The starting design was a 122-residue nanobody (VHH) directed against the 50S ribosomal protein L7ae from Negativicutes. All structures and outcomes described here are computational predictions, not laboratory results. Residues are numbered sequentially along each chain, not by an antibody scheme.

Target sequence: MNDQKLASLLGLAQKAGKIASGELSVEKAVKSGKARLIIIASDSSDGTKKKYRDMSQYYQVPLHEVLTKQQLGNCIGKEYRAALTIVDKGFSNAVLKALMQ

Starting nanobody: QVQLQESGGGSVQAGGSLKLSCAASGRTTNFAFMGWFRQAPGQDREFVATILRDGTAIYADSVKGRFTISRDNAKNTGYLQMNSLKPEDTAVYYCAALESVVYVSRESYPYWGQGTQVTVSS

Folding the sequences together gives this model.
Amino acid sequence: MNDQKLASLLGLAQKAGKIASGELSVEKAVKSGKARLIIIASDSSDGTKKKYRDMSQYYQVPLHEVLTKQQLGNCIGKEYRAALTIVDKGFSNAVLKALMQ
Amino acid sequence: QVQLQESGGGSVQAGGSLKLSCAASGRTTNFAFMGWFRQAPGQDREFVATILRDGTAIYADSVKGRFTISRDNAKNTGYLQMNSLKPEDTAVYYCAALESVVYVSRESYPYWGQGTQVTVSS
């Protein structure tokens, strides 16, 4: 139920051009200060999860783990995605609210 | 190691205001999230509001526009200004804090206060 709401919000954010997805794009958005929330797939490898946890901690960008790589890709109309980030404060706040309720 | 102490609860008539405080002790860390949850008798604990280190505030729909969350990072203290109180706001209010931005969720709050009673009579 919360996963469906999250997937819908991610799809809306992608349609608005506010998602960076894929390893290089997420890294660029985080290092440039544009990333507001990182989402990683639950079935990502331990090495991938560690990479994004370290990035989240160093740059102080909130991180949430949810869905599969296939589901994350599908949310944004793409193939498998291990990670994506929201680069808009409004969409990020909407997702954070859903995570707290 | 970390303790949260709520204060400012009490009884008020509908339409009134109260301000809750949450003082953290045991360390001076700047929590990533400080938030408030509430629980009425016989009900599940529900989210009220949270405030991030950078001042971003997030509210439950039931309180948006009436409640204002804030924090003083230097004092390790969070606040909840509650205006236009309704009998439905009657509950024990719990402060909660999350040190880290990693794996943020409702379930990841490790630190909770003991609660402060808010009673709103009609």

The nanobody's CDR3 lay along a short target strand, where Val101, Tyr103 and Val104 made backbone hydrogen bonds with the target's Leu63. Binder residues Phe33, Phe47, Arg106 and Tyr109 surrounded Met100 on a neighbouring target helix. From CDR2, Ile58 rested on Leu96 and Lys97 of that helix, and the framework's Asp61 formed a salt bridge with Lys97. Each design was compared with the reference, the best design up to that point.

## Design 1: Glu107Arg/Tyr109Phe

In CDR3, Glu107 had no steady target contact, while Tyr109 lay against the target's Met100. The predicted verdict was an improved binder, and this design became the reference. Arg107 remained free, and Phe109 kept the Met100 contact. Removing the hydroxyl may have suited the nonpolar methionine, but neither mutation was tested alone.

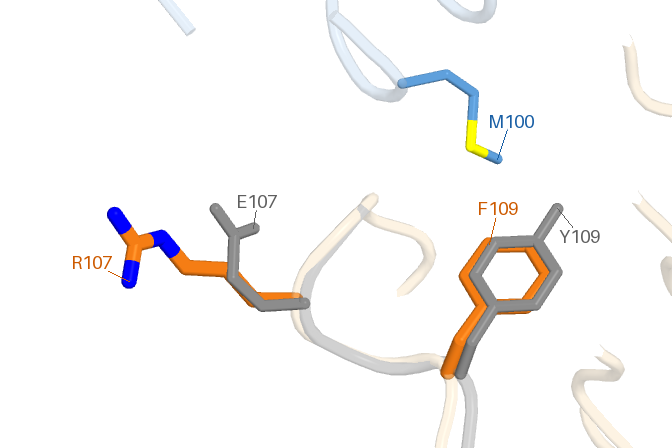
Glu107Arg/Tyr109Phe with target Met100, showing old side chains in gray, new ones in orange and target residues in blue. Only one of the repeated predictions is pictured each time, with dashes for its possible hydrogen bonds; the text goes by what most predictions agree on, which may be fewer bonds.

## Design 2: Pro110Glu

Pro110, also in CDR3, made no lasting contact with the target. With glutamate introduced, binding was predicted to improve, and the mutation was carried forward. Glu110 made no lasting contact either, and the binder's Tyr103 stopped packing on target Leu63. The contacts did not explain the gain.

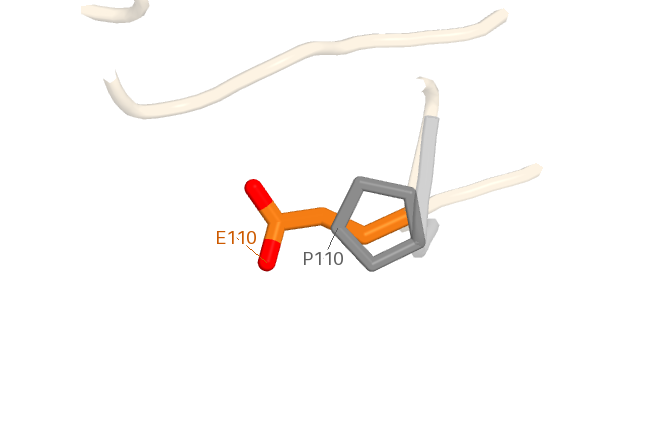
Pro110Glu, with no target residue near enough to be drawn.

## Design 3: Phe33Trp

Phe33 in CDR1 spanned the target's Pro62 and Met100. Against the reference, the tryptophan variant lost on predicted affinity and was set aside. Trp33 touched Pro62 and Leu96 instead, while binder residues Val101 and Val104 lost their packing on Pro62. The larger ring probably crowded CDR3 away from the proline.

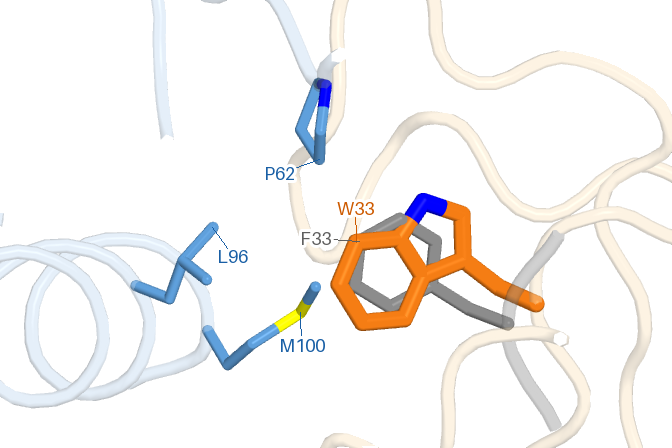
Phe33Trp with target Pro62, Leu96 and Met100.

## Design 4: Phe33Leu

Swapping leucine into the same site between target Pro62 and Met100 left the nanobody predicted to bind much like the reference, which kept Phe33. Leu33 only grazed Met100, but the binder's Thr50 now packed there, perhaps compensating. This position seemed to tolerate less bulk more readily than more.

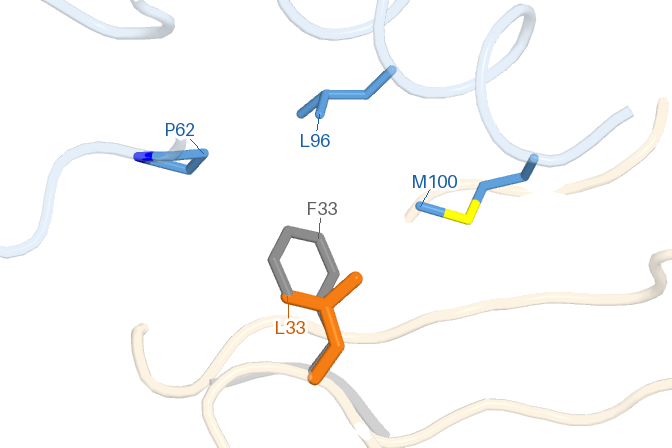
Phe33Leu with target Pro62, Leu96 and Met100.

## Design 5: Thr56Asn/Tyr59Leu/Tyr103Asp

In CDR2, Thr56 rested on target Lys89 and Tyr59 brushed Lys97. In CDR3, Tyr103 hydrogen-bonded to the target's Arg53, packed against it and Glu65, and paired with the Leu63 backbone. The computed verdict was a better binder, which became the reference.

Asn56 stayed on Lys89 and added a hydrogen bond to target Asn93, while Leu59 and Asp103 only skimmed Lys97 and Leu63, respectively. The new amide bond may have helped, although it was not isolated. The Tyr103 contacts were evidently dispensable in this combination.

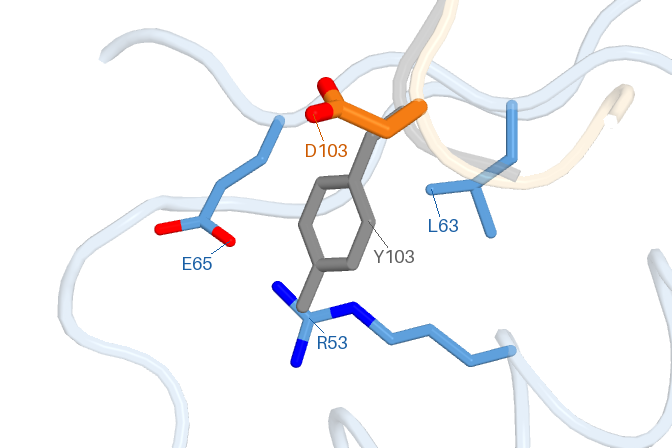
Tyr103Asp with target Arg53, Leu63 and Glu65.

## Design 6: Val101Asn

Val101 in CDR3 sat on the target's Gln60–Val61–Pro62 loop and bonded to the Leu63 backbone. Introducing asparagine brought no clear change in predicted binding, so valine was retained. Asn101 preserved those contacts and added hydrogen bonds involving target Ser56 and Gln60. The cost of stripping water from the amide may have offset them.

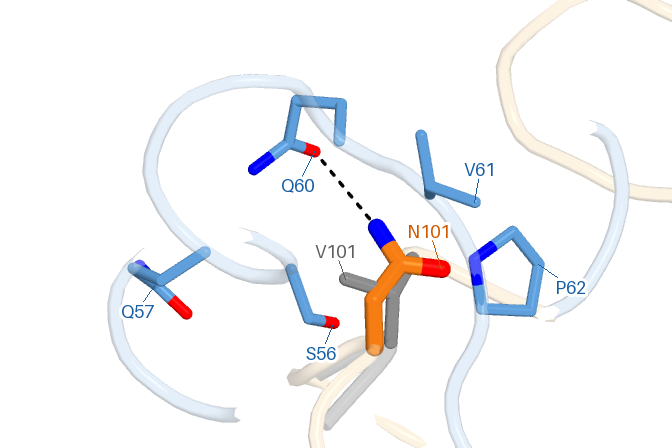
Val101Asn with target Ser56, Gln57, Gln60, Val61 and Pro62.

## Design 7: Phe33Trp/Val101Trp/Arg106Ile

Binder residues Phe33 and Val101 shared the target's Pro62, while Arg106 in CDR3 lay on Met100 and bonded to the Leu99 backbone. This variant fell behind the reference on predicted affinity and was dropped. All three positions kept their contacts, with Trp33 also reaching target Leu96 and Trp101 reaching Gln57. However, the binder's Val104 again left Pro62, and Asp103 came near the like-charged target Glu65. Crowding by Trp33, unfavourable alone in design 3, was a plausible contributor.

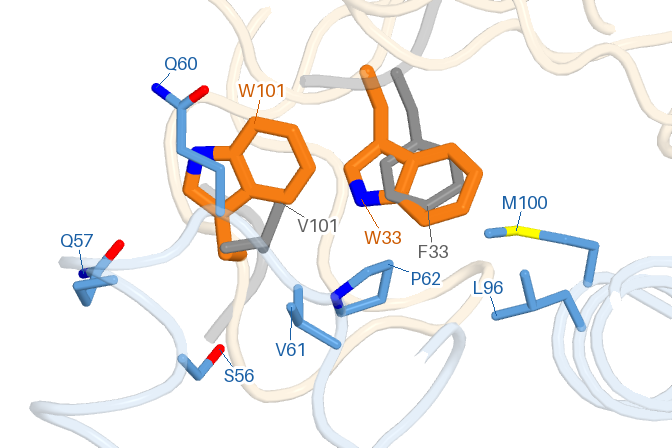
Phe33Trp and Val101Trp with target residues including Gln57, Pro62, Leu96 and Met100.

## Design 8: Ile58Phe/Ser100Phe

Ile58 in CDR2 nestled against target Asn93, Leu96 and Lys97, while Ser100 in CDR3 scarcely reached Gln57. With both phenylalanines swapped in, the nanobody was predicted to be a far weaker binder, and neither was kept. Phe58 touched the same helix residues, and Phe100 packed on Gln57. The contacts did not account for the loss, though either ring may have fitted poorly.

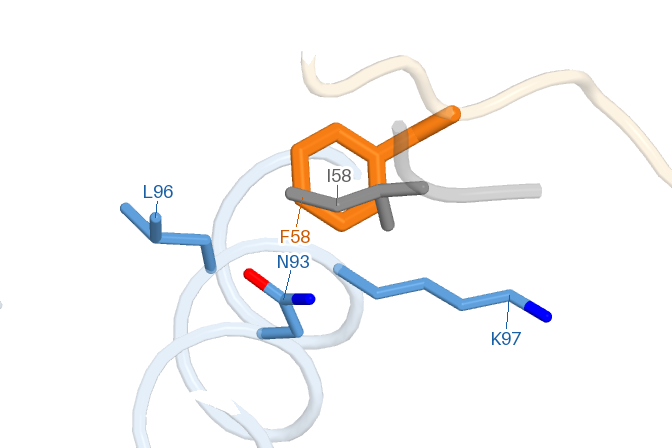
Ile58Phe with target Asn93, Leu96 and Lys97.

## Design 9: Thr29Ser/Asn30Ser/Asp103Gly

Thr29 and Asn30 in CDR1 had no steady partners, and Asp103 only brushed target Leu63. The predicted verdict was an equivalent binder, leaving the reference unchanged. Neither serine engaged the target, while Gly103 made a backbone hydrogen bond with Leu63. Position 103 appeared not to need a side chain.

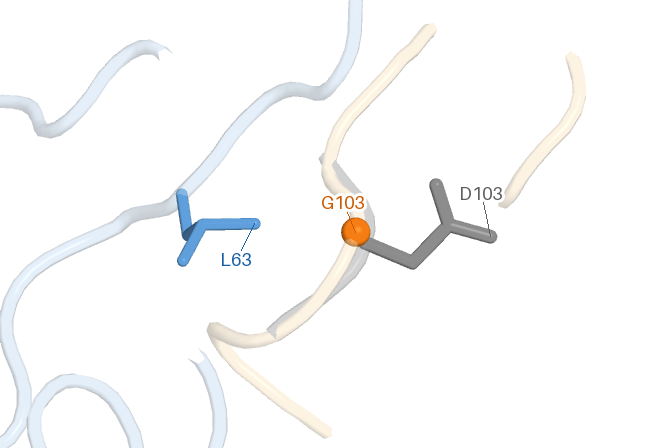
Asp103Gly with target Leu63.

## Design 10: Val102Ala

Val102 in CDR3 leaned on Arg53 and Gln57 of a target helix. With alanine introduced, binding was expected to stay about the same, and the mutation was not adopted. Ala102 lost Gln57 but still packed on the target's Arg53 and gained a backbone hydrogen bond with it. Nonpolar bulk probably contributed little against these flexible, polar side chains.

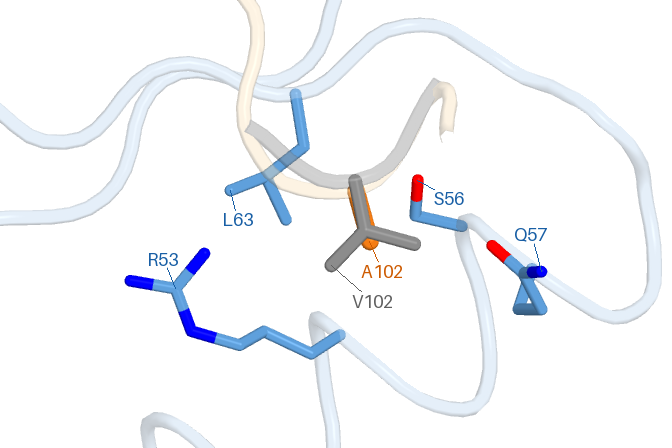
Val102Ala with target Arg53, Ser56, Gln57 and Leu63.

## Design 11: Ile58Thr

Ile58, seated on target Asn93, Leu96 and Lys97, was changed alone. The variant lost to the reference on computed affinity, so isoleucine stayed. Thr58 retained only Lys97, and new packing by the binder's Thr50 on Met100 and Leu52 on Pro62 did not make up the difference. The shorter, more polar side chain probably left the hydrophobic Leu96 poorly covered.

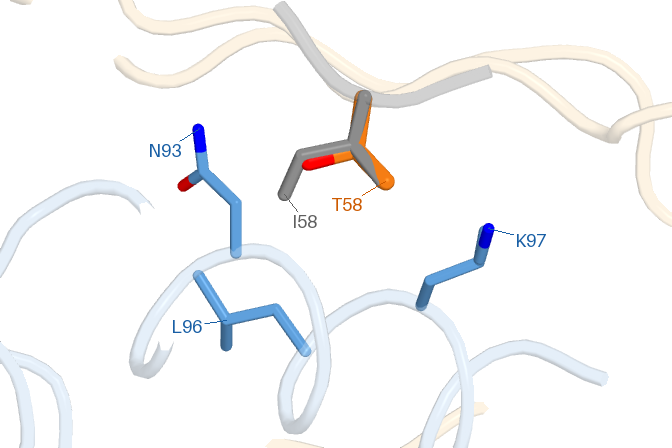
Ile58Thr with target Asn93, Leu96 and Lys97.

## Design 12: Arg53Tyr/Phe109Val

The binder's Arg53, in CDR2, hydrogen-bonded to target Gln60, and Phe109 lay on Met100. Swapping in tyrosine and valine gave a much weaker predicted binder, which was discarded. Neither new residue held a target contact, and the nanobody docked differently. Losing either the hydrogen bond or the aromatic packing could have unsettled the original pose.

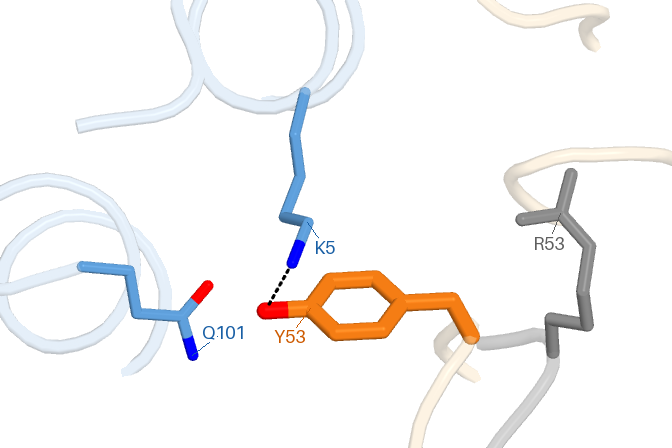
Arg53Tyr with target Lys5 and Gln101, the reference overlaid on the variant's pose.

## Design 13: Val101Lys/Val104Tyr/Phe109Asp

Both CDR3 valines packed on target Pro62 and paired with the Leu63 backbone, while Phe109 covered Met100. The modelled verdict was a severely impaired binder, and the reference stood. The pose changed: Tyr104 settled among target residues including Asp3, Ala7 and Leu67, Lys101 grazed Gln4, and Asp109 found no partner. Placing charges and a bulky ring at three nonpolar contacts probably made the original site untenable.

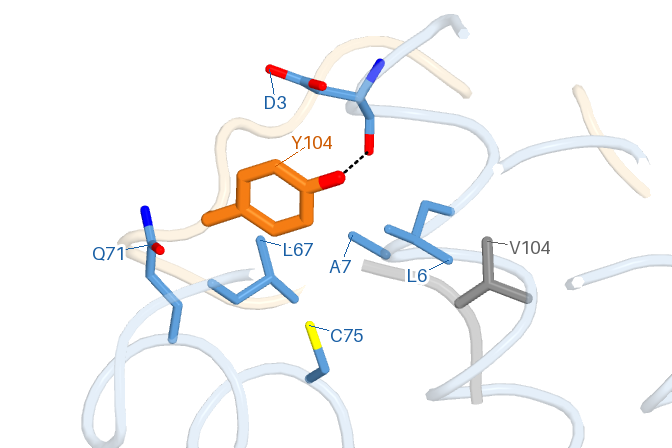
Val104Tyr with target Asp3, Leu6, Ala7, Leu67, Gln71 and Cys75, the reference overlaid on the variant's pose.

## Design 14: Ala57Ser/Ile58Gly/Arg106Tyr

In CDR2, Ala57 skimmed target Asn93 and Ile58 packed on Asn93, Leu96 and Lys97, while Arg106 engaged Leu99 and Met100. With these mutations introduced, predicted binding deteriorated sharply, and none was retained. Ser57 gained a backbone hydrogen bond with Asn93 and Tyr106 reproduced the arginine's contacts, but Gly58 lost hold of the helix. Given design 11, the missing isoleucine was the likeliest cause.

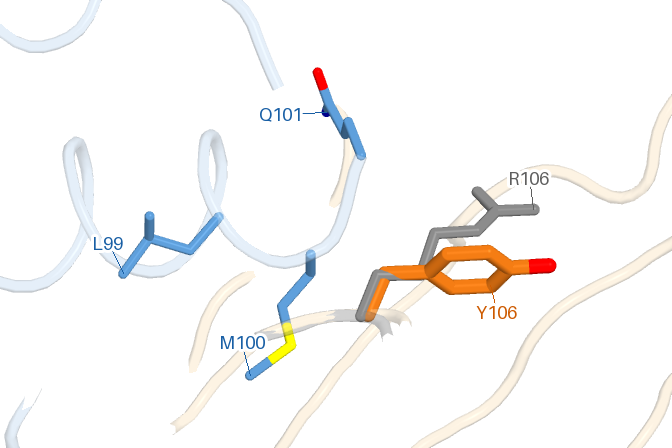
Arg106Tyr with target Leu99, Met100 and Gln101.

## Design 15: Asn56Asp/Asp103Phe/Val104Gly

Asn56 contacted target Lys89 and Asn93, and Asp103 brushed Leu63. Val104 packed on Pro62 and made backbone hydrogen bonds with Leu63 and His64. The variant trailed the reference widely on predicted affinity and was not kept.

Asp56 traded the Asn93 bond for a salt bridge with Lys89. Phe103 took over the strand bonds and reached target Leu99 and Met100, while Gly104 made only faint contact and the binder's Val101 left Val61 and Pro62. This slippage of CDR3 may have outweighed the new contacts.

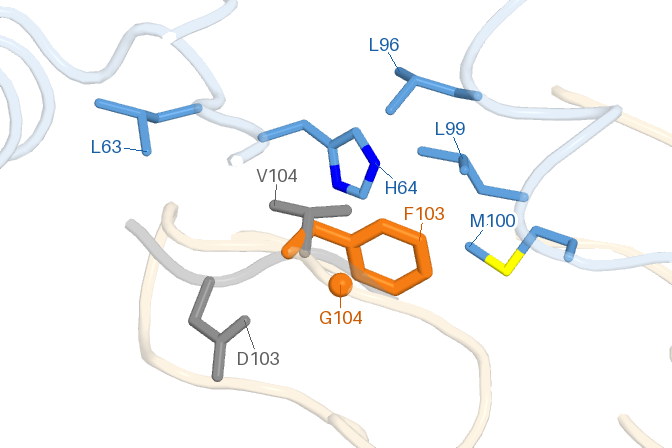
Asp103Phe and Val104Gly with target Leu63, His64, Leu96, Leu99 and Met100, the reference overlaid on the variant's pose.

## Design 16: Phe109Gln

Phe109, which packed on target Met100, was mutated alone. Swapping in glutamine produced a far weaker predicted binder, so phenylalanine remained. Gln109 had no stable contact, and the pose changed, as it had in the designs carrying valine or aspartate here. An aromatic ring against the methionine therefore seemed important for holding the nanobody in place.

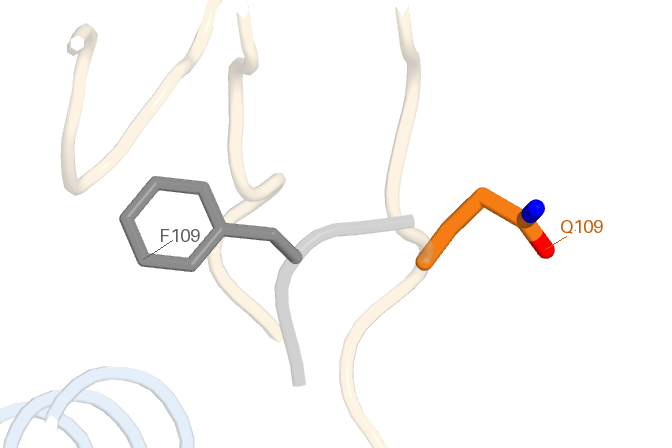
Phe109Gln, with the reference overlaid on the variant's pose and no target residue near enough to be drawn.

## The final design

Design 5 was the best overall, combining Thr56Asn/Tyr59Leu/Tyr103Asp with the earlier Glu107Arg/Tyr109Phe and Pro110Glu. It was predicted to bind far better than the starting nanobody, with a confidently modelled interface.

Final nanobody: QVQLQESGGGSVQAGGSLKLSCAASGRTTNFAFMGWFRQAPGQDREFVATILRDGNAILADSVKGRFTISRDNAKNTGYLQMNSLKPEDTAVYYCAALESVVDVSRRSFEYWGQGTQVTVSS

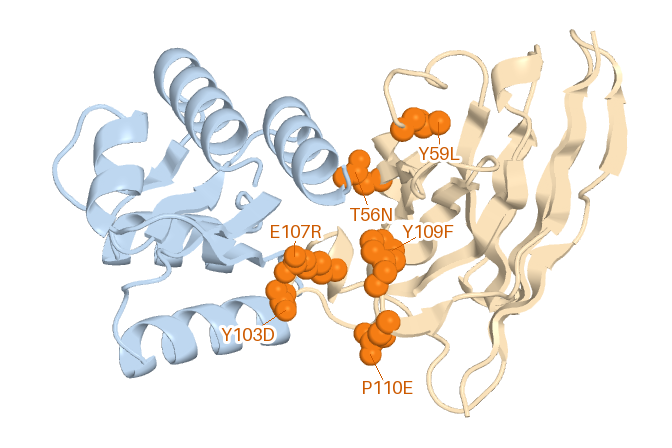
The final complex, with the target in pale blue, the binder in pale orange and side chains that differ from the start as orange spheres.

The predictions favoured a binder that covered the target's Met100 and Leu96 while pairing with the strand at Leu63. The clearest preferences were an aromatic ring at binder position 109 and isoleucine at 58. Position 33 accepted phenylalanine or leucine. Along the strand, the predictions supported valine or asparagine at 101 and retaining Val104, although the latter was never changed alone, while positions 102 and 103 needed little side chain. The best design also held polar links from binder Arg53, Asn56 and Asp61 to target Gln60, Asn93 and Lys97, respectively, whose individual value was untested.

The predictions disfavoured tryptophan at 33, smaller residues at 58 and the non-aromatic replacements tried at 109. Designs that put large rings at 58 and 100 together, or at 101 or 104, also fared poorly, though always with several mutations at once. Extra hydrogen bonds or salt bridges did not rescue designs that had lost the central nonpolar packing.